The starting design is a 90-residue helical minibinder that lies against the CarD-like/TRCF RNAP-interacting domain-containing protein from Bacillota, mainly through its second and third helices.

Target sequence: MGKKNEEKIIKETKYCKIINQGKVGEGEYTYSIEKIYIKELKRDEVRFCVYKATRRDDETYIPRSLDVTELELIELIKESIREKVFSEGFIEMLKQEINQV

Starting design: GLREQLDAVSMFVDAIESMIENNPDLSAREKIFLDDVAEALENIADDPEELREELAELDASPQFQSIAGRFGSGALQYAYEYLKEVVKNN

On binder helix 2, Ile32 nestles against the target's Tyr15, Cys16 and Ile38, flanked by salt bridges from Arg29 to target Glu45 and Glu72 and from Lys31 to target Glu40. Farther along, this helix meets a target loop carrying Tyr61 and Pro63, while glutamates on helix 3 pair with the target's Lys52 and Arg64. None of these binders has been made or assayed; all structures and binding effects are predictions.

The first variant, Lys31Ser, shortens a helix 2 lysine that lies against target Tyr15 and pairs with target Glu40. Predicted affinity falls sharply, and the binder can no longer be placed reliably. Serine probably has too little reach to cover the aromatic ring, and it offers the glutamate no opposite charge.

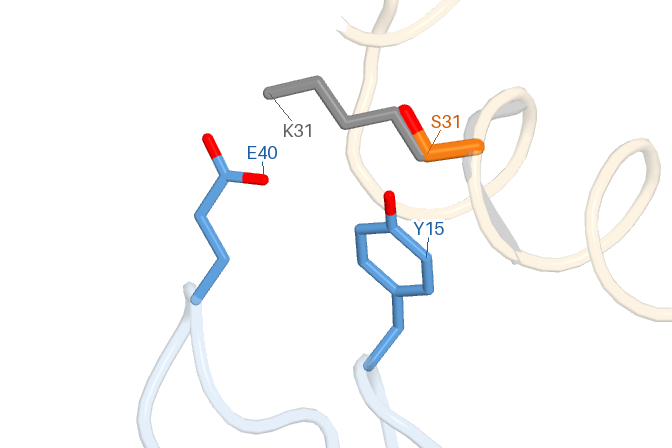
Lys31Ser laid onto the earlier design's pose, with the old side chain in gray, the new one in orange, and target Tyr15 and Glu40 in blue. In every panel, a dashed line is a polar contact in that particular model; some don't hold up in repeat predictions, and the text doesn't count them.

Phe12Leu changes a helix 1 residue that has no lasting contact with the target. This variant is a far better predicted binder and becomes the running best. Leu12 makes no lasting contact either, but elsewhere binder Phe33 gains packing against target Tyr61, Asn43 hydrogen-bonds to target Asp57, and Ser61 to the backbone of target Pro63. The smaller side chain may let the helices settle differently against the target loop.

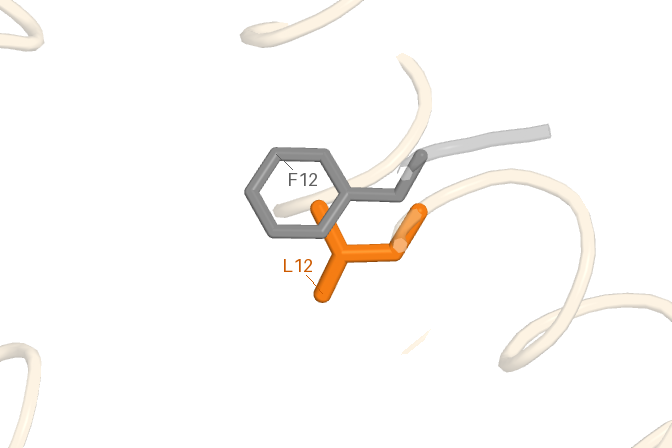
Phe12Leu, with no target residue near enough to be drawn.

In helix 4, Gln63Arg replaces a glutamine that hydrogen-bonds to the backbone of target Ser65. The mutation is predicted to be very harmful. Arginine keeps that bond, but binder Phe33 and Ala40 leave target Tyr61, Asn43 loses target Asp57, and Val37 now touches target Pro63. The larger, charged residue seems to shift how helix 2 meets the loop.

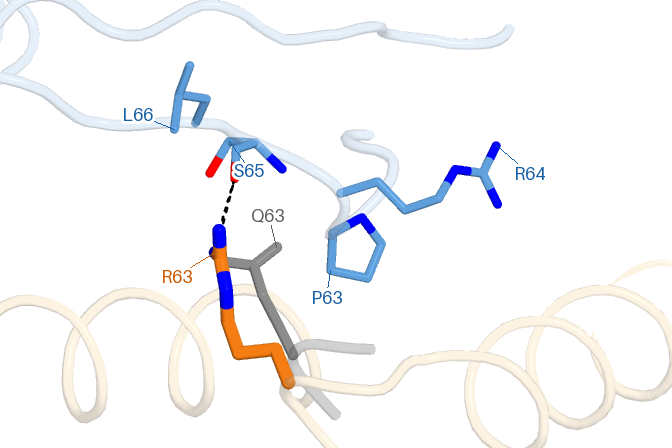
Gln63Arg beside target Pro63, Arg64, Ser65 and Leu66.

Ala60Arg puts a long, positive side chain at a helix 3 position with no regular target partner. Predicted affinity is about unchanged, and alanine stays. Arg60 comes near the like-charged target Arg64, but perhaps has enough freedom to avoid much repulsion.

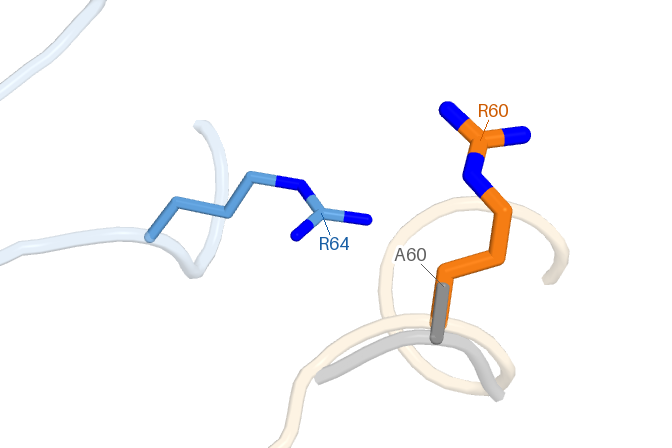
Ala60Arg near target Arg64.

Also in helix 3, Glu57Tyr replaces a glutamate that rests on target Ile62 and Pro63 and forms a salt bridge with Arg64. The result is a much poorer predicted binder. Tyrosine lies against Pro63 and Arg64 and hydrogen-bonds to the Pro63 backbone, but the salt bridge is gone, as are the contacts of binder Phe33 and Ala40 with target Tyr61 and the bond from Asn43 to target Asp57. These losses apparently outweigh the local gains.

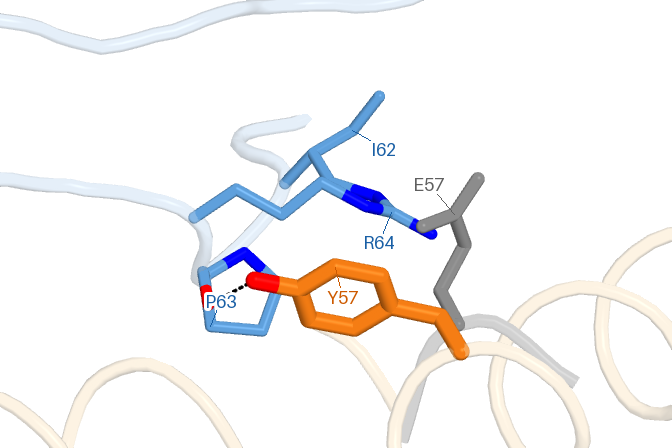
Glu57Tyr with target Ile62, Pro63 and Arg64.

Glu57Asp/Gln63Ile shortens that same glutamate and replaces the glutamine bonded to target Ser65. Predicted affinity drops steeply. Asp57 still pairs with target Arg64 but no longer covers Ile62 or Pro63, and Ile63 only grazes Ser65. Helix 2 loses the same contacts with target Tyr61 and Asp57 as before. Either mutation could be responsible, but preserving the salt bridge is evidently not enough here.

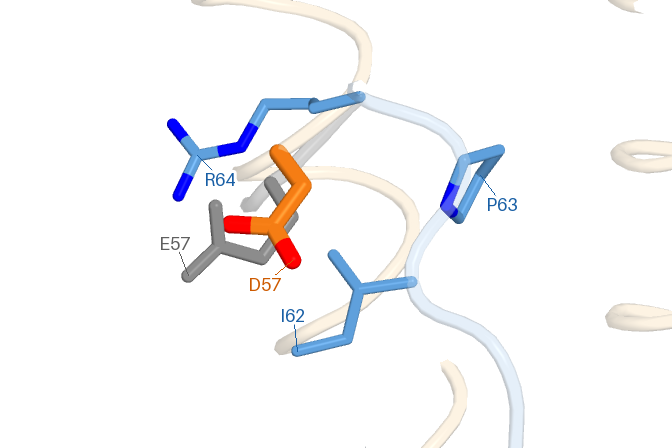
The Glu57Asp mutation beside target Ile62, Pro63 and Arg64.

Asp35Arg reverses the charge of a helix 2 residue that leans on target Tyr15. It is predicted to be severely harmful, and no dependable bound arrangement emerges. With the target's Lys11 and Lys14 in this region, a positive charge may be unwelcome, though arginine's bulk could also matter.

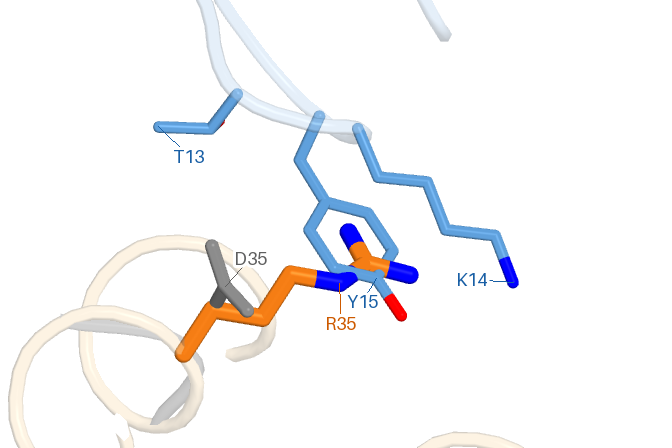
Asp35Arg overlaid on the earlier design's pose, with target Thr13, Lys14 and Tyr15.

Asp35Lys offers target Tyr15 a slimmer positive side chain in place of the same aspartate. Predicted affinity again falls a long way, and the binder's placement is uncertain. The trouble therefore seems to lie in what lysine and arginine share, their charge or their length.

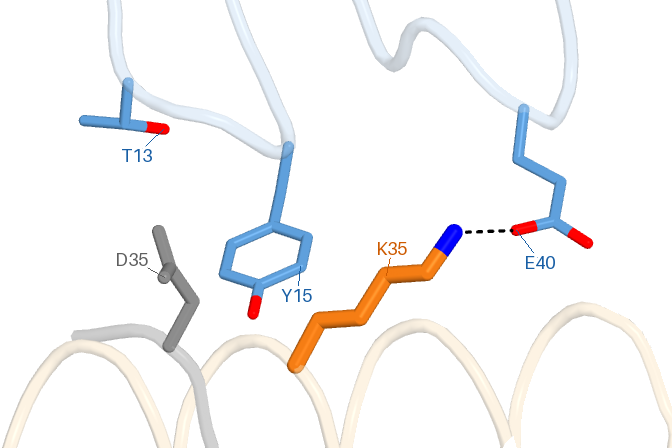
Asp35Lys with target Thr13, Tyr15 and Glu40.

Near the start of helix 2, Ala28Pro changes an alanine that touches target Glu40 and Leu41. The mutation is predicted to be harmless, but brings no clear gain and is not kept. Proline touches the same residues, and binder Lys31 adds packing against target Glu40. Proline is often tolerated in a helix's first turn, where no backbone NH is needed for helical hydrogen bonding.

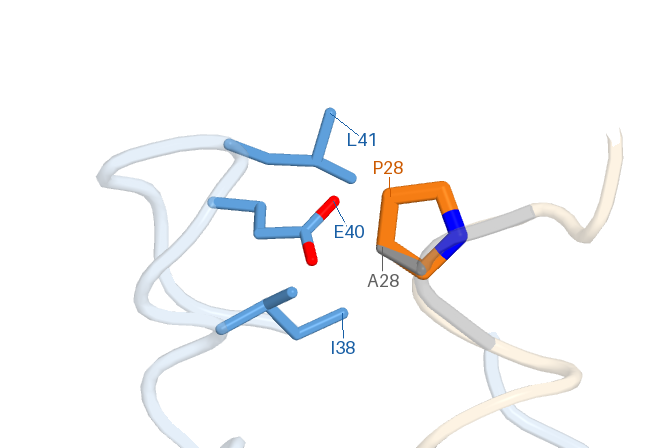
Ala28Pro near target Ile38, Glu40 and Leu41.

Glu17Lys/Asp36Asn alters two acids: Glu17 in helix 1 has no stable target contact, while Asp36 in helix 2 pairs with target Arg47 and rests on Tyr61. Predicted affinity rises, and both mutations join Phe12Leu in the running best. Lys17 remains without a partner, and Asn36 keeps the Tyr61 contact while giving up the salt bridge. The contacts do not explain the gain. Making an acidic binder less negative may help, but neither mutation can be credited alone.

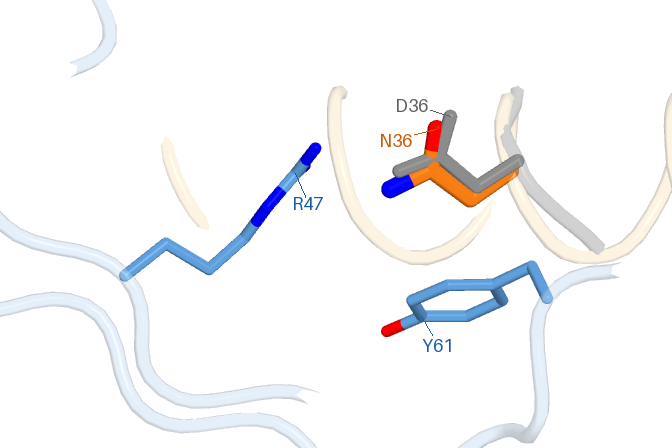
The Asp36Asn mutation with target Arg47 and Tyr61.

Glu21Asp shortens a helix 1 glutamate that, in the running best, forms a salt bridge with target Lys14. Predicted affinity holds roughly level, so glutamate stays. Asp21 only brushes target Lys14 and Tyr15, suggesting that this outlying bridge contributes little, as is common for charge pairs exposed to water.

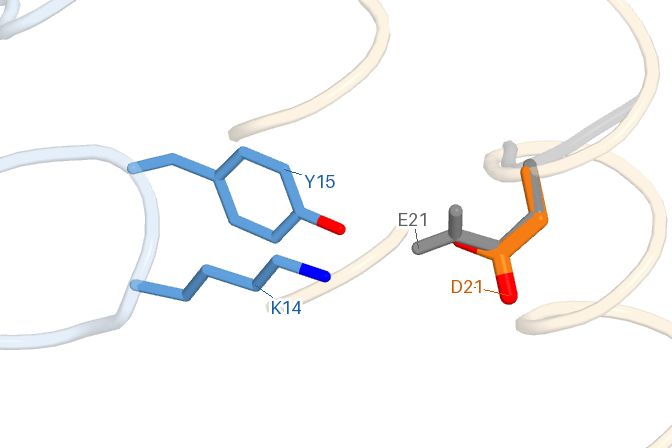
Glu21Asp beside target Lys14 and Tyr15.

Ala28His/Phe33Ile enlarges the alanine next to target Glu40 and Leu41 and removes the ring that lies on target Tyr61 and Pro63. This is a poorer predicted binder. His28 contacts target Ile38 and Leu41 and hydrogen-bonds to Glu45, but Ile33 scarcely reaches the loop. Among other shifts, binder Ile32 comes away from target Tyr15 and Ile38. Lost hydrophobic packing probably costs more than the new bond returns, though the two mutations' shares are unknown.

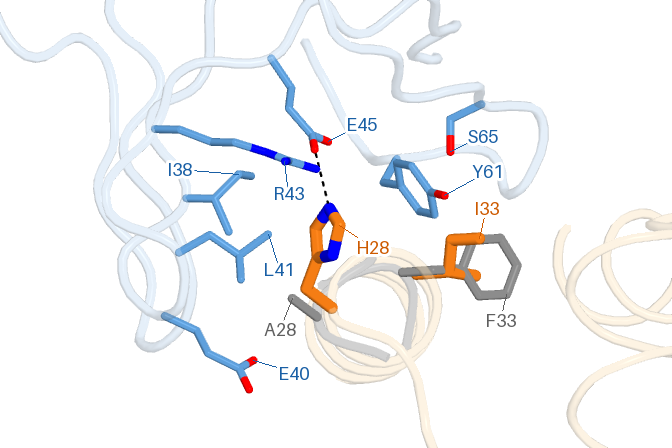
Ala28His/Phe33Ile among target residues including Ile38, Leu41, Glu45 and Tyr61.

Ala40Gln/Glu50Asn replaces a helix 2 alanine set against target Tyr61 and a helix 3 glutamate that pairs with target Lys52 and touches Thr54. Together they are predicted to be very harmful. Gln40 sits on target Pro63 instead of Tyr61, and Asn50 holds Lys52 by a hydrogen bond only. Binder Phe33 also leaves Tyr61, and Asn43 trades target Asp57 for Thr54 and Thr60. Crowding at position 40, the lost charge pair, or both may be to blame.

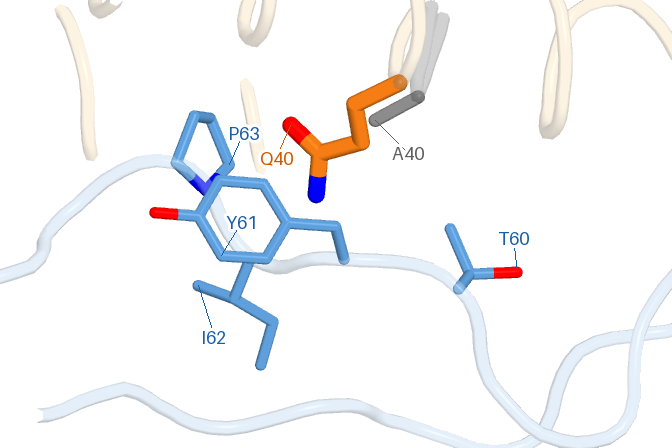
The Ala40Gln mutation with target Thr60, Tyr61, Ile62 and Pro63.

Phe33Ile/Asp35Lys changes both the ring on target Tyr61 and Pro63 and the aspartate on target Tyr15. Predicted affinity falls heavily, with no trustworthy pose to inspect. Asp35Lys did much the same alone in an earlier design, so this variant says little about isoleucine at position 33.

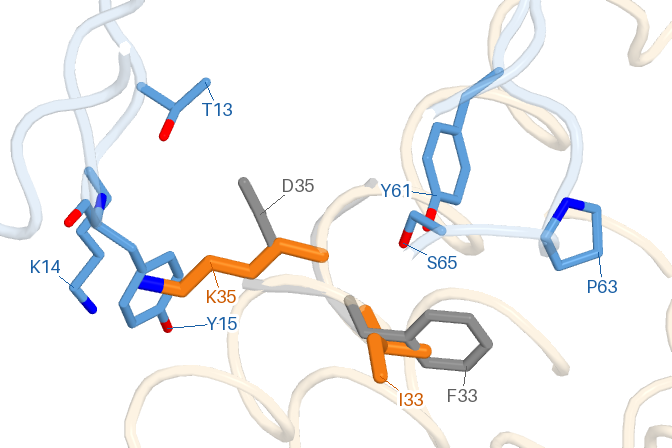
Phe33Ile/Asp35Lys superimposed on the earlier design's pose, with target residues including Lys14, Tyr15, Tyr61 and Pro63.

Ala40Ser adds a hydroxyl to the alanine facing target Tyr61. The variant is about as good a predicted binder as the running best and is not carried forward. Serine maintains the Tyr61 contact, although binder Ser61 loses its bond to the backbone of target Pro63. Small size may matter more than polarity at position 40.

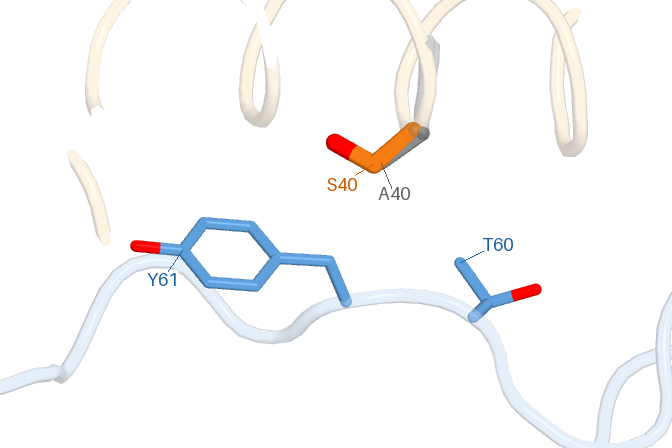
Ala40Ser next to target Thr60 and Tyr61.

Glu54Gln neutralizes a helix 3 glutamate that only skims target Tyr61, Ile62 and Pro63. The mutation is predicted to be helpful and enters the running best. Gln54 hydrogen-bonds to the backbone of Tyr61, plausibly because its amide can donate a hydrogen to a carbonyl, which a carboxylate cannot. The gain comes despite binder Glu21 losing its bridge to target Lys14, and binder Ser61 and Gln63 losing their bonds to the target backbone.

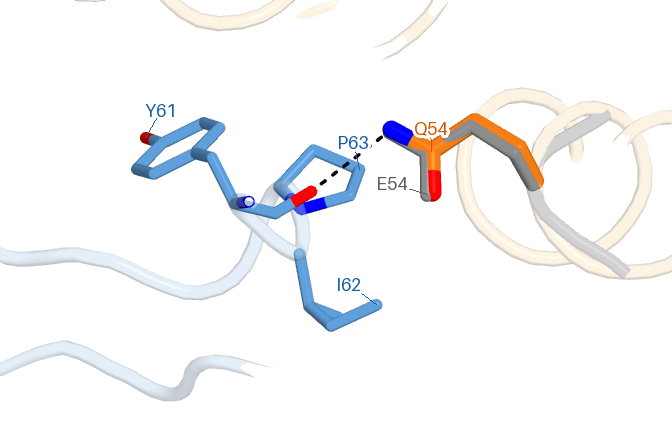
Glu54Gln alongside target Tyr61, Ile62 and Pro63.

Arg29Ala/Asp35Ser trims two helix 2 residues. Arg29, though close to the positive target Arg43, bridges to Glu45 and Glu72 and lies on Asp67, bonding to its backbone; binder Asp35 leans on target Tyr15. Predicted affinity falls, and the running best stands. Ala29 keeps none of arginine's contacts, whereas Ser35 still touches Tyr15. Loss of the arginine network is the likelier cause, although no variant isolates it.

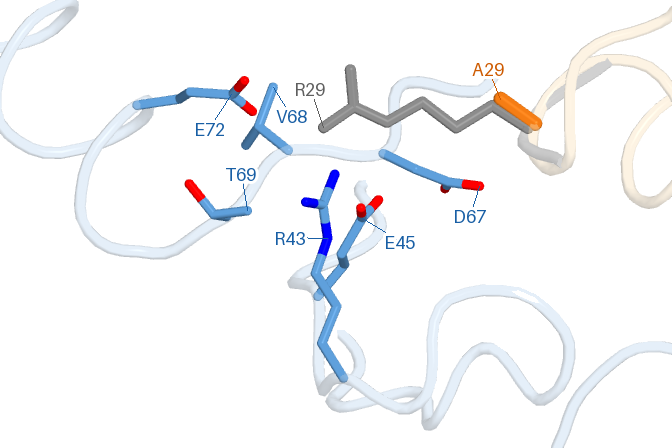
The Arg29Ala mutation with target residues including Arg43, Glu45, Asp67 and Glu72.

The best design overall carries Phe12Leu/Glu17Lys/Asp36Asn/Glu54Gln. It is a far better predicted binder than the starting design, and its interface is modelled with confidence.

Final design: GLREQLDAVSMLVDAIKSMIENNPDLSAREKIFLDNVAEALENIADDPEELREQLAELDASPQFQSIAGRFGSGALQYAYEYLKEVVKNN

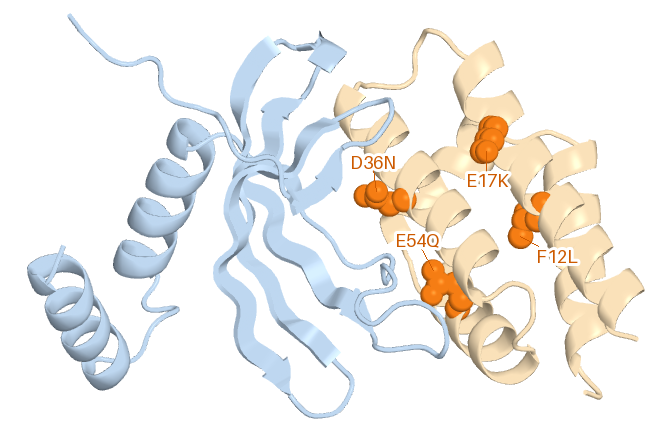
The whole final complex, with the target in pale blue, the binder in pale orange, and the side chains that differ from the start as orange spheres.

Against this target, the predictions favor a binder whose helix 2 covers two patches. At the first, around target Tyr15, they favor hydrophobic Ile32 between long, positive side chains at binder positions 29 and 31, which reach the target's glutamates. Position 35 suits a short residue such as aspartate, and position 28 accepts alanine or proline.

At the second patch, the target loop from Thr54 to Arg64, the favored binder has aromatic Phe33 and a small residue at position 40 against target Tyr61, with Asn43 bonded to target Asp57. Helix 3 adds a neutral amide at position 54 for the loop's backbone, and glutamates at 50 and 57 for target Lys52 and Arg64. Away from the interface, leucine is preferred to phenylalanine at binder position 12, and Lys17 is favored when combined with Asn36 at the interface.

The predictions argue against lysine or arginine at binder position 35, serine at 31, tyrosine at 57 and arginine at 63. More broadly, they disfavor changes that draw helix 2 away from target Tyr61 and Asp57, even when the new side chain makes attractive contacts of its own.